# Substitutions in a minibinder against a Corynebacterium putative transcription regulator

The target is a putative transcription regulator from Corynebacterium.

Target sequence: MFSSQQLPLYERKANLFKGLAHPYRIRILEILSTESQVPVSAMIQETGLESSHLSQHLAVLRKYGLVTSERNANAVSYSLTHPQVADLLRTARALLNQMLAHSSDQLTSISTLPDIEAHPEQNGTQVSGVTTA

Starting binder sequence: SKREIVEDMMEIIEKYKDKDPKAFKKMYNMAEKVYNKLAEKGEDDEDASEAFFFFLFALLDFLFNLMLLDNQ

Here is the predicted structure of the unmutated complex.
């Protein structure tokens, strides 16, 4: 149970991480990173989640201040509360991809496997963020 | 390449130049140092790679702190 009035600043930061710590919530935030005012029906279609399941995740994201909603006539639409979320997701993807590429390179260098051909492609150069964000 | 990633991240940092000019300057200077270290020592150098990882973590923290300011 958290209240913004009672939380120190560091606990509020940790709560933002809690909002991010689910695969479906990451996917929802990625959808919202590419365009604003996304209808719930579009998010159901994009995620494949049942309506009640999507609603639960959206409630968590609202609780932690990561998304806002707006009613337009017959539909509810969602947007990111902070444009920084899109940049944060892009940065986190770059970090994860680089960590994976680094581990792969270390294993290759330490491995005694025979070198059969010229160098493998550098995995780090294949890092792709969402370019349409 | 790590240098290309640093360039992309510098564009992100510049978006928030006016929101927190002190934090922006710190982050931008860090990005330049990491870029130069990668250019001088190479993409696979251990020290340059460590600086690059620390830069990405610092950037995540910078973005989180900006979100906390927006909630004020």
């Amino acid at each position: 149970m958290f209240s913004s009035q009672q939380l120190p600043l560091y606990e509020r930061k940790a709560n933002l991480f809690k909002g991010l710590a689910h695969p479906y919530r990451i996917r929802i935030l990625e959808i919202l990173s590419t365009e604003s005012q996304v209808p719930v029906s579009a998010m159901i279609q994009e995620t494949g989640l049942e309506s009640s399941h999507l609603s639960q995740h959206l409630a968590v994201l609202r609780k932690y201040g990561l998304v806002t909603s707006e009613r337009n006539a017959n539909a509810v639409s969602y947007s990111l509360t902070h444009p920084q979320v899109a940049d944060l997701l892009r940065t986190a993807r770059a970090l994860l991809n680089q960590m994976l590429a680094h581990s792969s390179d270390q294993l290759t260098s330490i491995s005694t496997l025979p070198d059969i051909e010229a160098h493998p492609e550098q995995n780090g150069t294949q890092v792709s963020g969402v370019t349409t964000a | 390449s790590k240098r290309e990633i640093v360039e992309d991240m510098m564009e992100i940092i510049e978006k928030y130049k006016d929101k927190d000019p002190k934090a922006f300057k710190k982050m931008y200077n860090m990005a330049e140092k990491v870029y130069n270290k990668l250019a001088e020592k190479g993409e696979d150098d251990e020290d340059a790679s460590e600086a690059f990882f620390f830069f990405l973590f610092a950037l995540l923290d910078f973005l989180f702190n900006l979100m906390l300011l927006d909630n004020q």

All structures and binding effects described here are computed, and none has been tested by experiment.

## Variant 1

How does binding shift, if at all, with the binder substitutions K15F and Y16E?

Prediction: It shifts sharply downward, so the starting design remains the parent, the best design so far. In the parent's first helix, K15 forms a salt bridge with target D87, while Y16 hydrogen-bonds to D87 and rests against target Q84. The variant cannot be placed reliably, perhaps because it removes a positive charge and adds a negative one beside that aspartate.

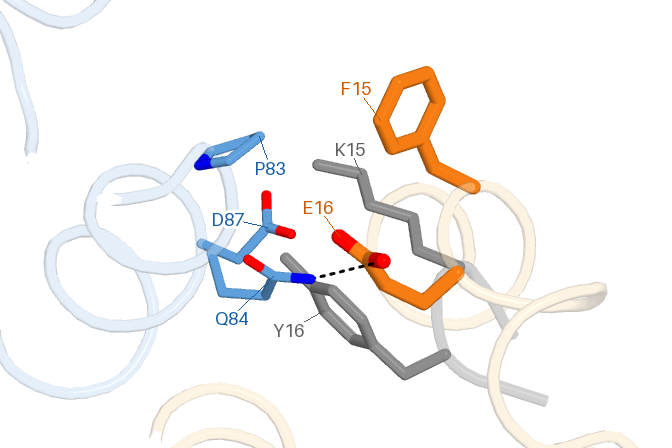
K15F and Y16E near target P83, Q84 and D87, with old side chains gray, new ones orange and target residues blue. Here and below, any dashes link polar atoms that lie close in one sampled model; only those that persist from model to model count as bonds in the text.

## Variant 2

Would E50S and F53M strengthen the binder's grip on the target?

Prediction: Yes, modeled binding strengthens, and both substitutions carry forward. In the binder's third helix, F53 lies against target L95, Q98 and M99, and M53 keeps the first two contacts. Flexible methionine may fit this surface more easily than a rigid ring. Position 50 makes no lasting target contact in either form, but could contribute indirectly.

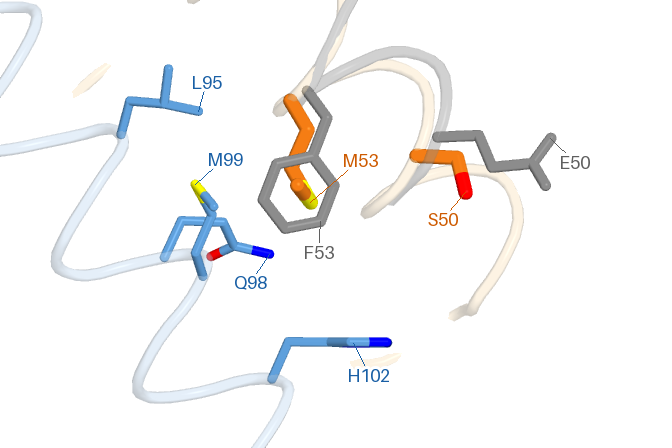
F53M and E50S, with target L95, Q98, M99 and H102.

## Variant 3

What do L63D and N71D mean for target engagement?

Prediction: Probably much weaker engagement, so the parent stays. Binder L63, in the third helix, sits against target D87 and L88, and binder N71 hydrogen-bonds to target H82. No dependable bound arrangement emerges for the variant. Burying an aspartate beside target D87 is a plausible cause, though N71D may also cost something.

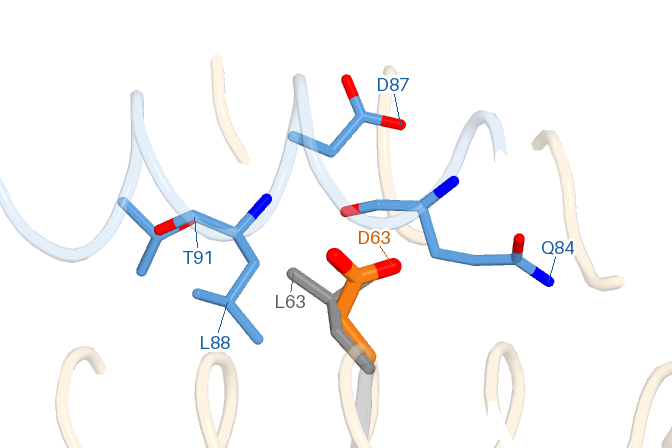
L63D overlaid on the parent's pose, with target Q84, D87, L88 and T91.

## Variant 4

Are M9R and F64M expected to increase affinity?

Prediction: No, a decrease is expected, and neither is kept. Binder M9, in the first helix, touches target T91, while binder F64, in the third, meets the hydrophobic target residues L16, F17, L20 and L88. Adding a charge and removing a ring could disturb this packing, but the variant's placement is too uncertain to tell.

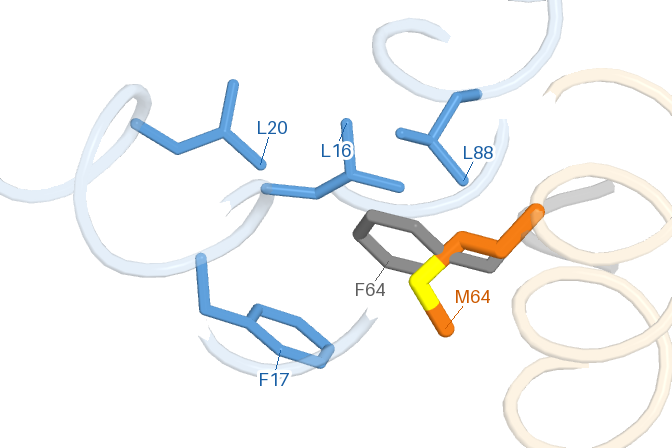
F64M, with target L16, F17, L20 and L88.

## Variant 5

What effect do Y16H and F57M have on affinity?

Prediction: Computed affinity decreases, leaving the parent in place. Binder H16 retains tyrosine's contact with target Q84 and its hydrogen bond to D87, but no longer packs against D87. In the third helix, binder residue 57 touches target L95 either way. The smaller ring at 16 may cover the target less well, although the two effects cannot be separated.

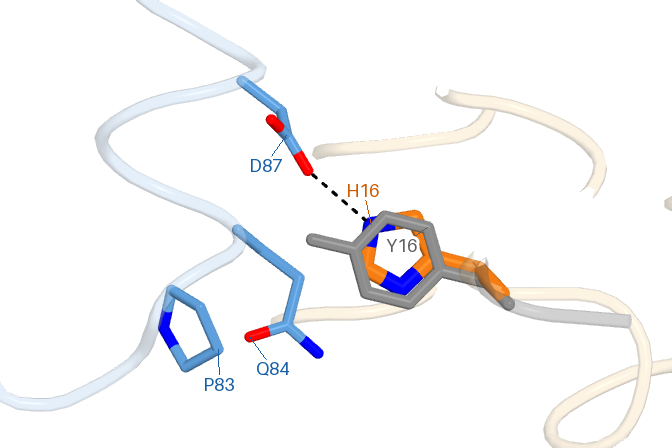
Y16H, with target P83, Q84 and D87.

## Variant 6

Is binding worse or better with F57L and F62Y?

Prediction: Better in the model, and this variant becomes the parent. Binder L57 preserves the contact with target L95, while residue 62 has no consistent target partner before or after. Elsewhere, binder M9 and I12 lose contact with target T91 and R90, respectively. Leucine may fit L95 more comfortably, but the contacts do not explain the gain.

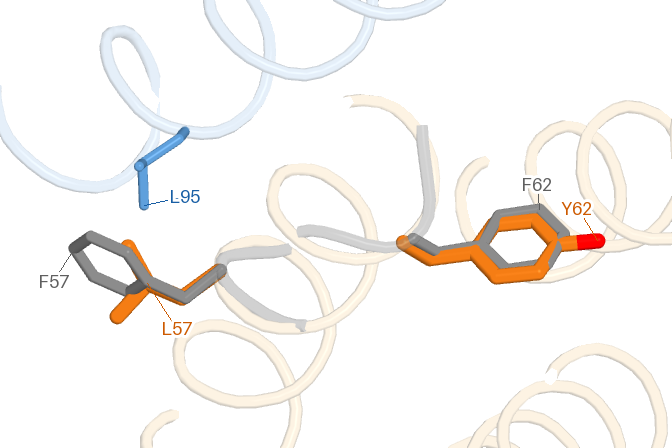
F57L and F62Y, with target L95.

## Variant 7

Which way, if any, does binding shift with M67T and D70T?

Prediction: It shifts far downward, and the parent is retained. Near the end of the third helix, binder M67 reaches target L16, H82, Q84 and V85, whereas the shorter threonine reaches only L16. Binder L66 also loses target Q84. Binder T70 keeps aspartate's hydrogen bond to Q84 and adds one to H82, which apparently cannot repay the lost packing.

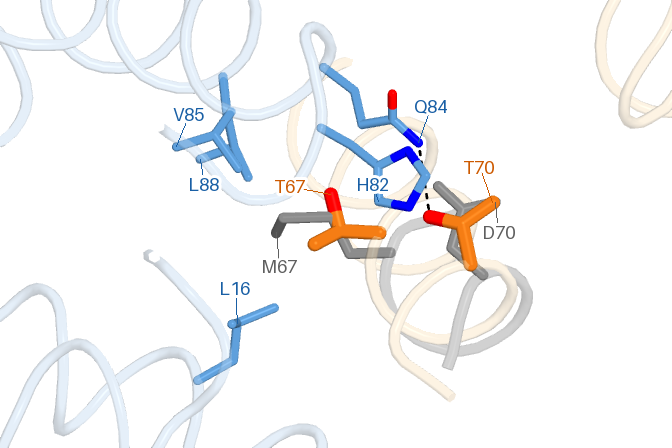
M67T and D70T, with target L16, H82, Q84, V85 and L88.

## Variant 8

Would L63K and F64Y tighten the binder's hold?

Prediction: No, the modeled grip weakens greatly, and both are discarded. The parent's L63 contacts target D87 and L88, and its F64 covers target L16, F17, L20 and L88. The variant has no trustworthy pose. Although lysine could in principle pair with D87, a charge and a hydroxyl probably suit this largely nonpolar patch poorly.

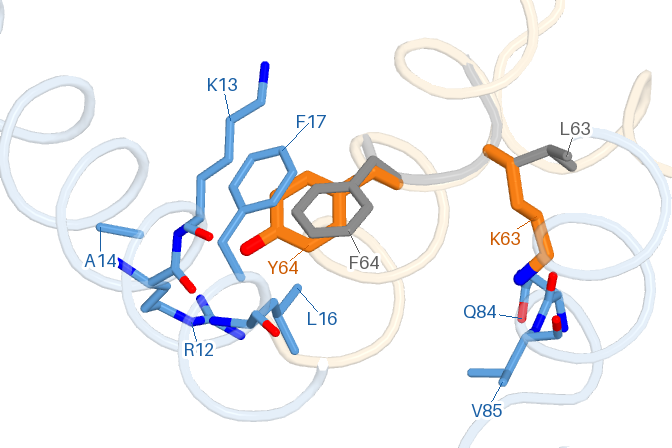
F64Y and L63K overlaid on the parent's pose, with target residues including K13, L16, F17 and Q84.

## Variant 9

What is the consequence of F52L and F54S for target engagement?

Prediction: Probably stronger engagement, and both third-helix substitutions carry forward. Binder L52 touches target Q98 as phenylalanine did, and position 54 has no stable target contact in either form. Binder M9 and I12 regain target T91 and R90, while binder N71 loses a backbone hydrogen bond to target R12. Removing two bulky rings may let the helices settle differently.

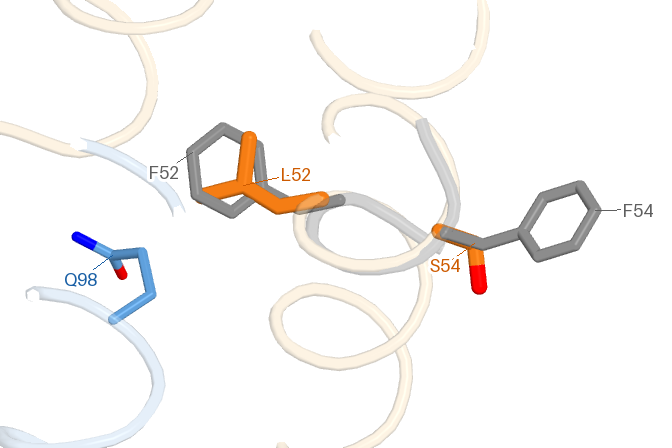
F52L and F54S, with target Q98.

## Variant 10

Should K19I, M30F and F64V be expected to raise affinity?

Prediction: Yes, an increase is expected, and all three enter the parent. Binder V64 gives up phenylalanine's contacts with target L16, F17, L20 and L88 and leans on target K13 instead. Binder residue 19 only grazes target Q84 either way, and residue 30, in the second helix, still has no persistent target contact. Binder Y16 gains a hydrogen bond to the backbone of target P83, suggesting a subtle reseating that cannot be credited to any one substitution.

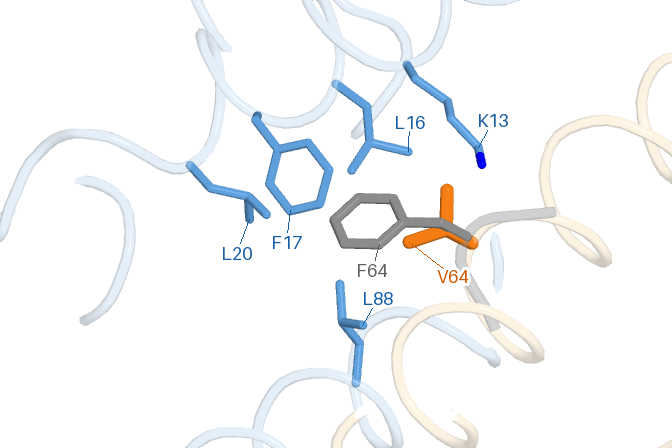
F64V, with target K13, L16, F17, L20 and L88.

## Variant 11

How do L57M, L59F and D61E affect affinity?

Prediction: Modeled affinity decreases, so the parent stands. All three binder positions keep their target partners: 57 touches L95, 59 touches T91, and 61 forms a salt bridge with K13. Binder M67 gains target V85, but binder Y16 loses its bond to the target P83 backbone. The longer or bulkier side chains may nudge the binder out of its preferred fit.

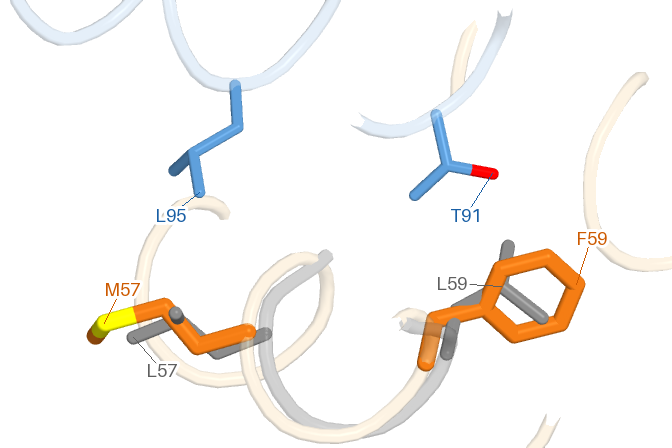
L57M and L59F, with target T91 and L95.

## Variant 12

Does binding get worse or better with I12L and K15F?

Prediction: Much worse by computation, and neither is adopted. In the parent's first helix, I12 lies against target D87 and R90, and K15 pairs with D87. The variant cannot be positioned with confidence. As in variant 1, losing that salt bridge is a likely contributor, but K15F comes with a second substitution both times.

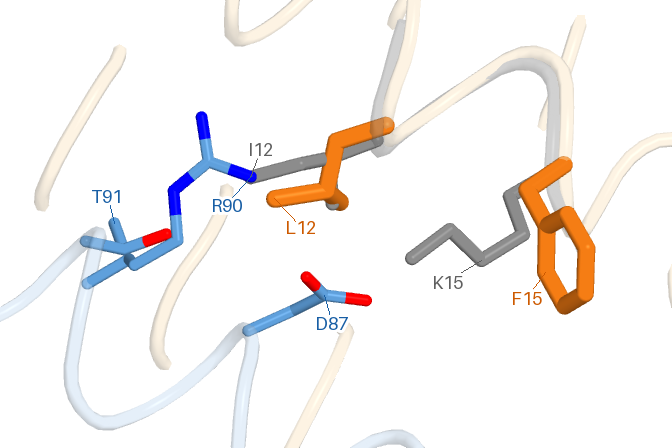
I12L and K15F overlaid on the parent's pose, with target D87, R90 and T91.

## Variant 13

How, if at all, do I12Q and L63Y shift binding?

Prediction: It shifts steeply downward, and the parent is unchanged. Binder I12 contacts target D87 and R90, and binder L63 nestles among target Q84, D87 and L88. Modeling yields no reliable complex for the variant. Glutamine may sacrifice nonpolar packing, and tyrosine may be too large for the leucine's space.

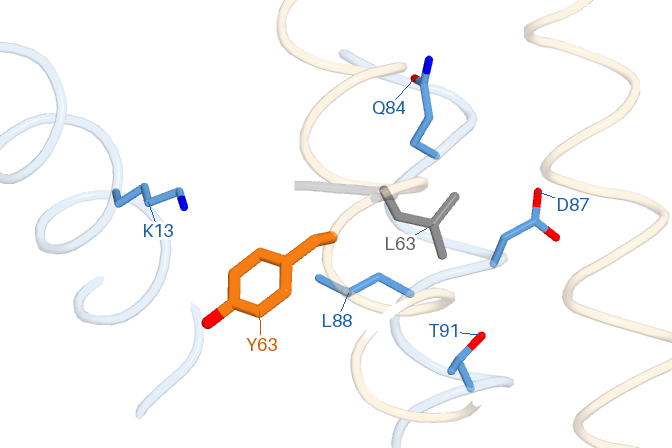
L63Y overlaid on the parent's pose, with target K13, Q84, D87, L88 and T91.

## Variant 14

Would Y16H and L59A give the binder a firmer grip?

Prediction: No, the grip is expected to weaken, so both are dropped. Binder H16 still touches target Q84 and hydrogen-bonds to D87, but lacks tyrosine's packing against D87 and its bonds to the P83 and Q84 backbone. Binder A59 only brushes target T91, which leucine packed against. Shorter reach at both sites probably outweighs binder M67 gaining target V85.

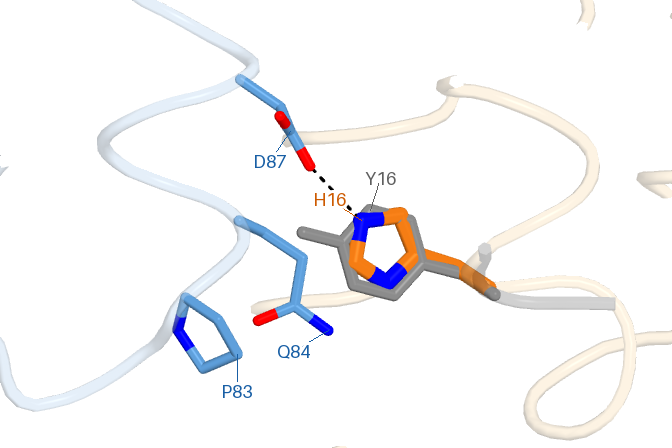
Y16H, with target P83, Q84 and D87.

## Variant 15

What happens to target engagement with L59Q, D61E and V64K?

Prediction: Probably far weaker engagement, so the parent remains. Binder Q59 still meets target T91, but the pose moves: binder E61 lacks the salt bridge to target K13, residue 64 switches from target K13 to F17, and binder L68 loses its backbone hydrogen bond to target R12. Since E61 keeps the bridge in variant 11, repulsion between the new lysine and K13 is a reasonable suspect.

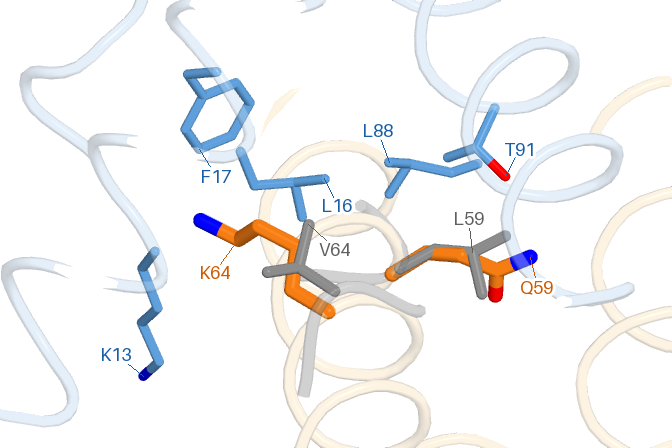
V64K and L59Q, with target K13, L16, F17, L88 and T91.

## Variant 16

Is higher affinity expected from L59F and L66I?

Prediction: No, a large decrease is expected, and neither is kept. Binder residues 59 and 66 still touch target T91 and Q84, respectively. Binder M67 and N71 gain packing against target V85 and H82, while binder Y16 loses its bond to the target P83 backbone, as in the other L59F variant. The ring's bulk or isoleucine's branching may strain the fit, but the contacts do not explain so large a drop.

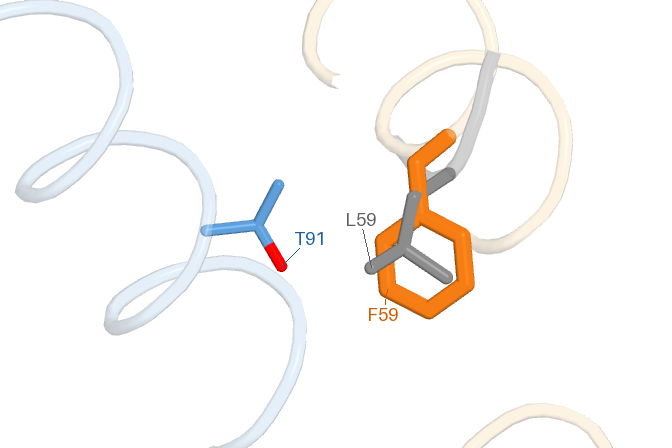
L59F, with target T91.

## What does this target want from a binder?

The best design overall is variant 10, which has a confidently modeled interface and is predicted to bind far better than the start. It carries K19I, M30F, E50S, F52L, F53M, F54S, F57L, F62Y and F64V.

Final binder sequence: SKREIVEDMMEIIEKYKDIDPKAFKKMYNFAEKVYNKLAEKGEDDEDASSALMSFLLALLDYLVNLMLLDNQ

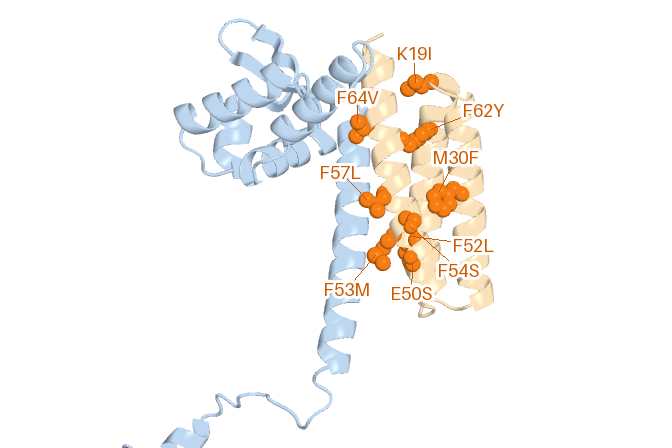
The final complex, with the target pale blue, the binder pale orange and side chains that differ from the start as orange spheres.

The predictions favor a mostly aliphatic face on the binder's third helix. Binder L52, M53, L56, L57, L59, L60 and L63 follow the target helix from Q84 to M99, and the long M67 spans target L16, H82 and Q84. Every improvement replaces an interface phenylalanine with leucine, methionine or valine, though always alongside other substitutions, so no single change is shown to be responsible.

Around that face, the predictions favor complementary polar groups. Binder K15 supplies a positive charge for target D87, and binder Y16 reaches both D87 and the nearby backbone, with nonpolar M9 and I12 packing alongside. Target K13 is met by the binder's acidic D61, hydrogen-bonding N65 and small, nonpolar V64.

Judging from the combined substitutions, the predictions disfavor charge or aromatic bulk at binder position 63, lysine at 64, loss of the charge at 15, shorter side chains at 16 and 67, and phenylalanine, alanine or glutamine in place of L59.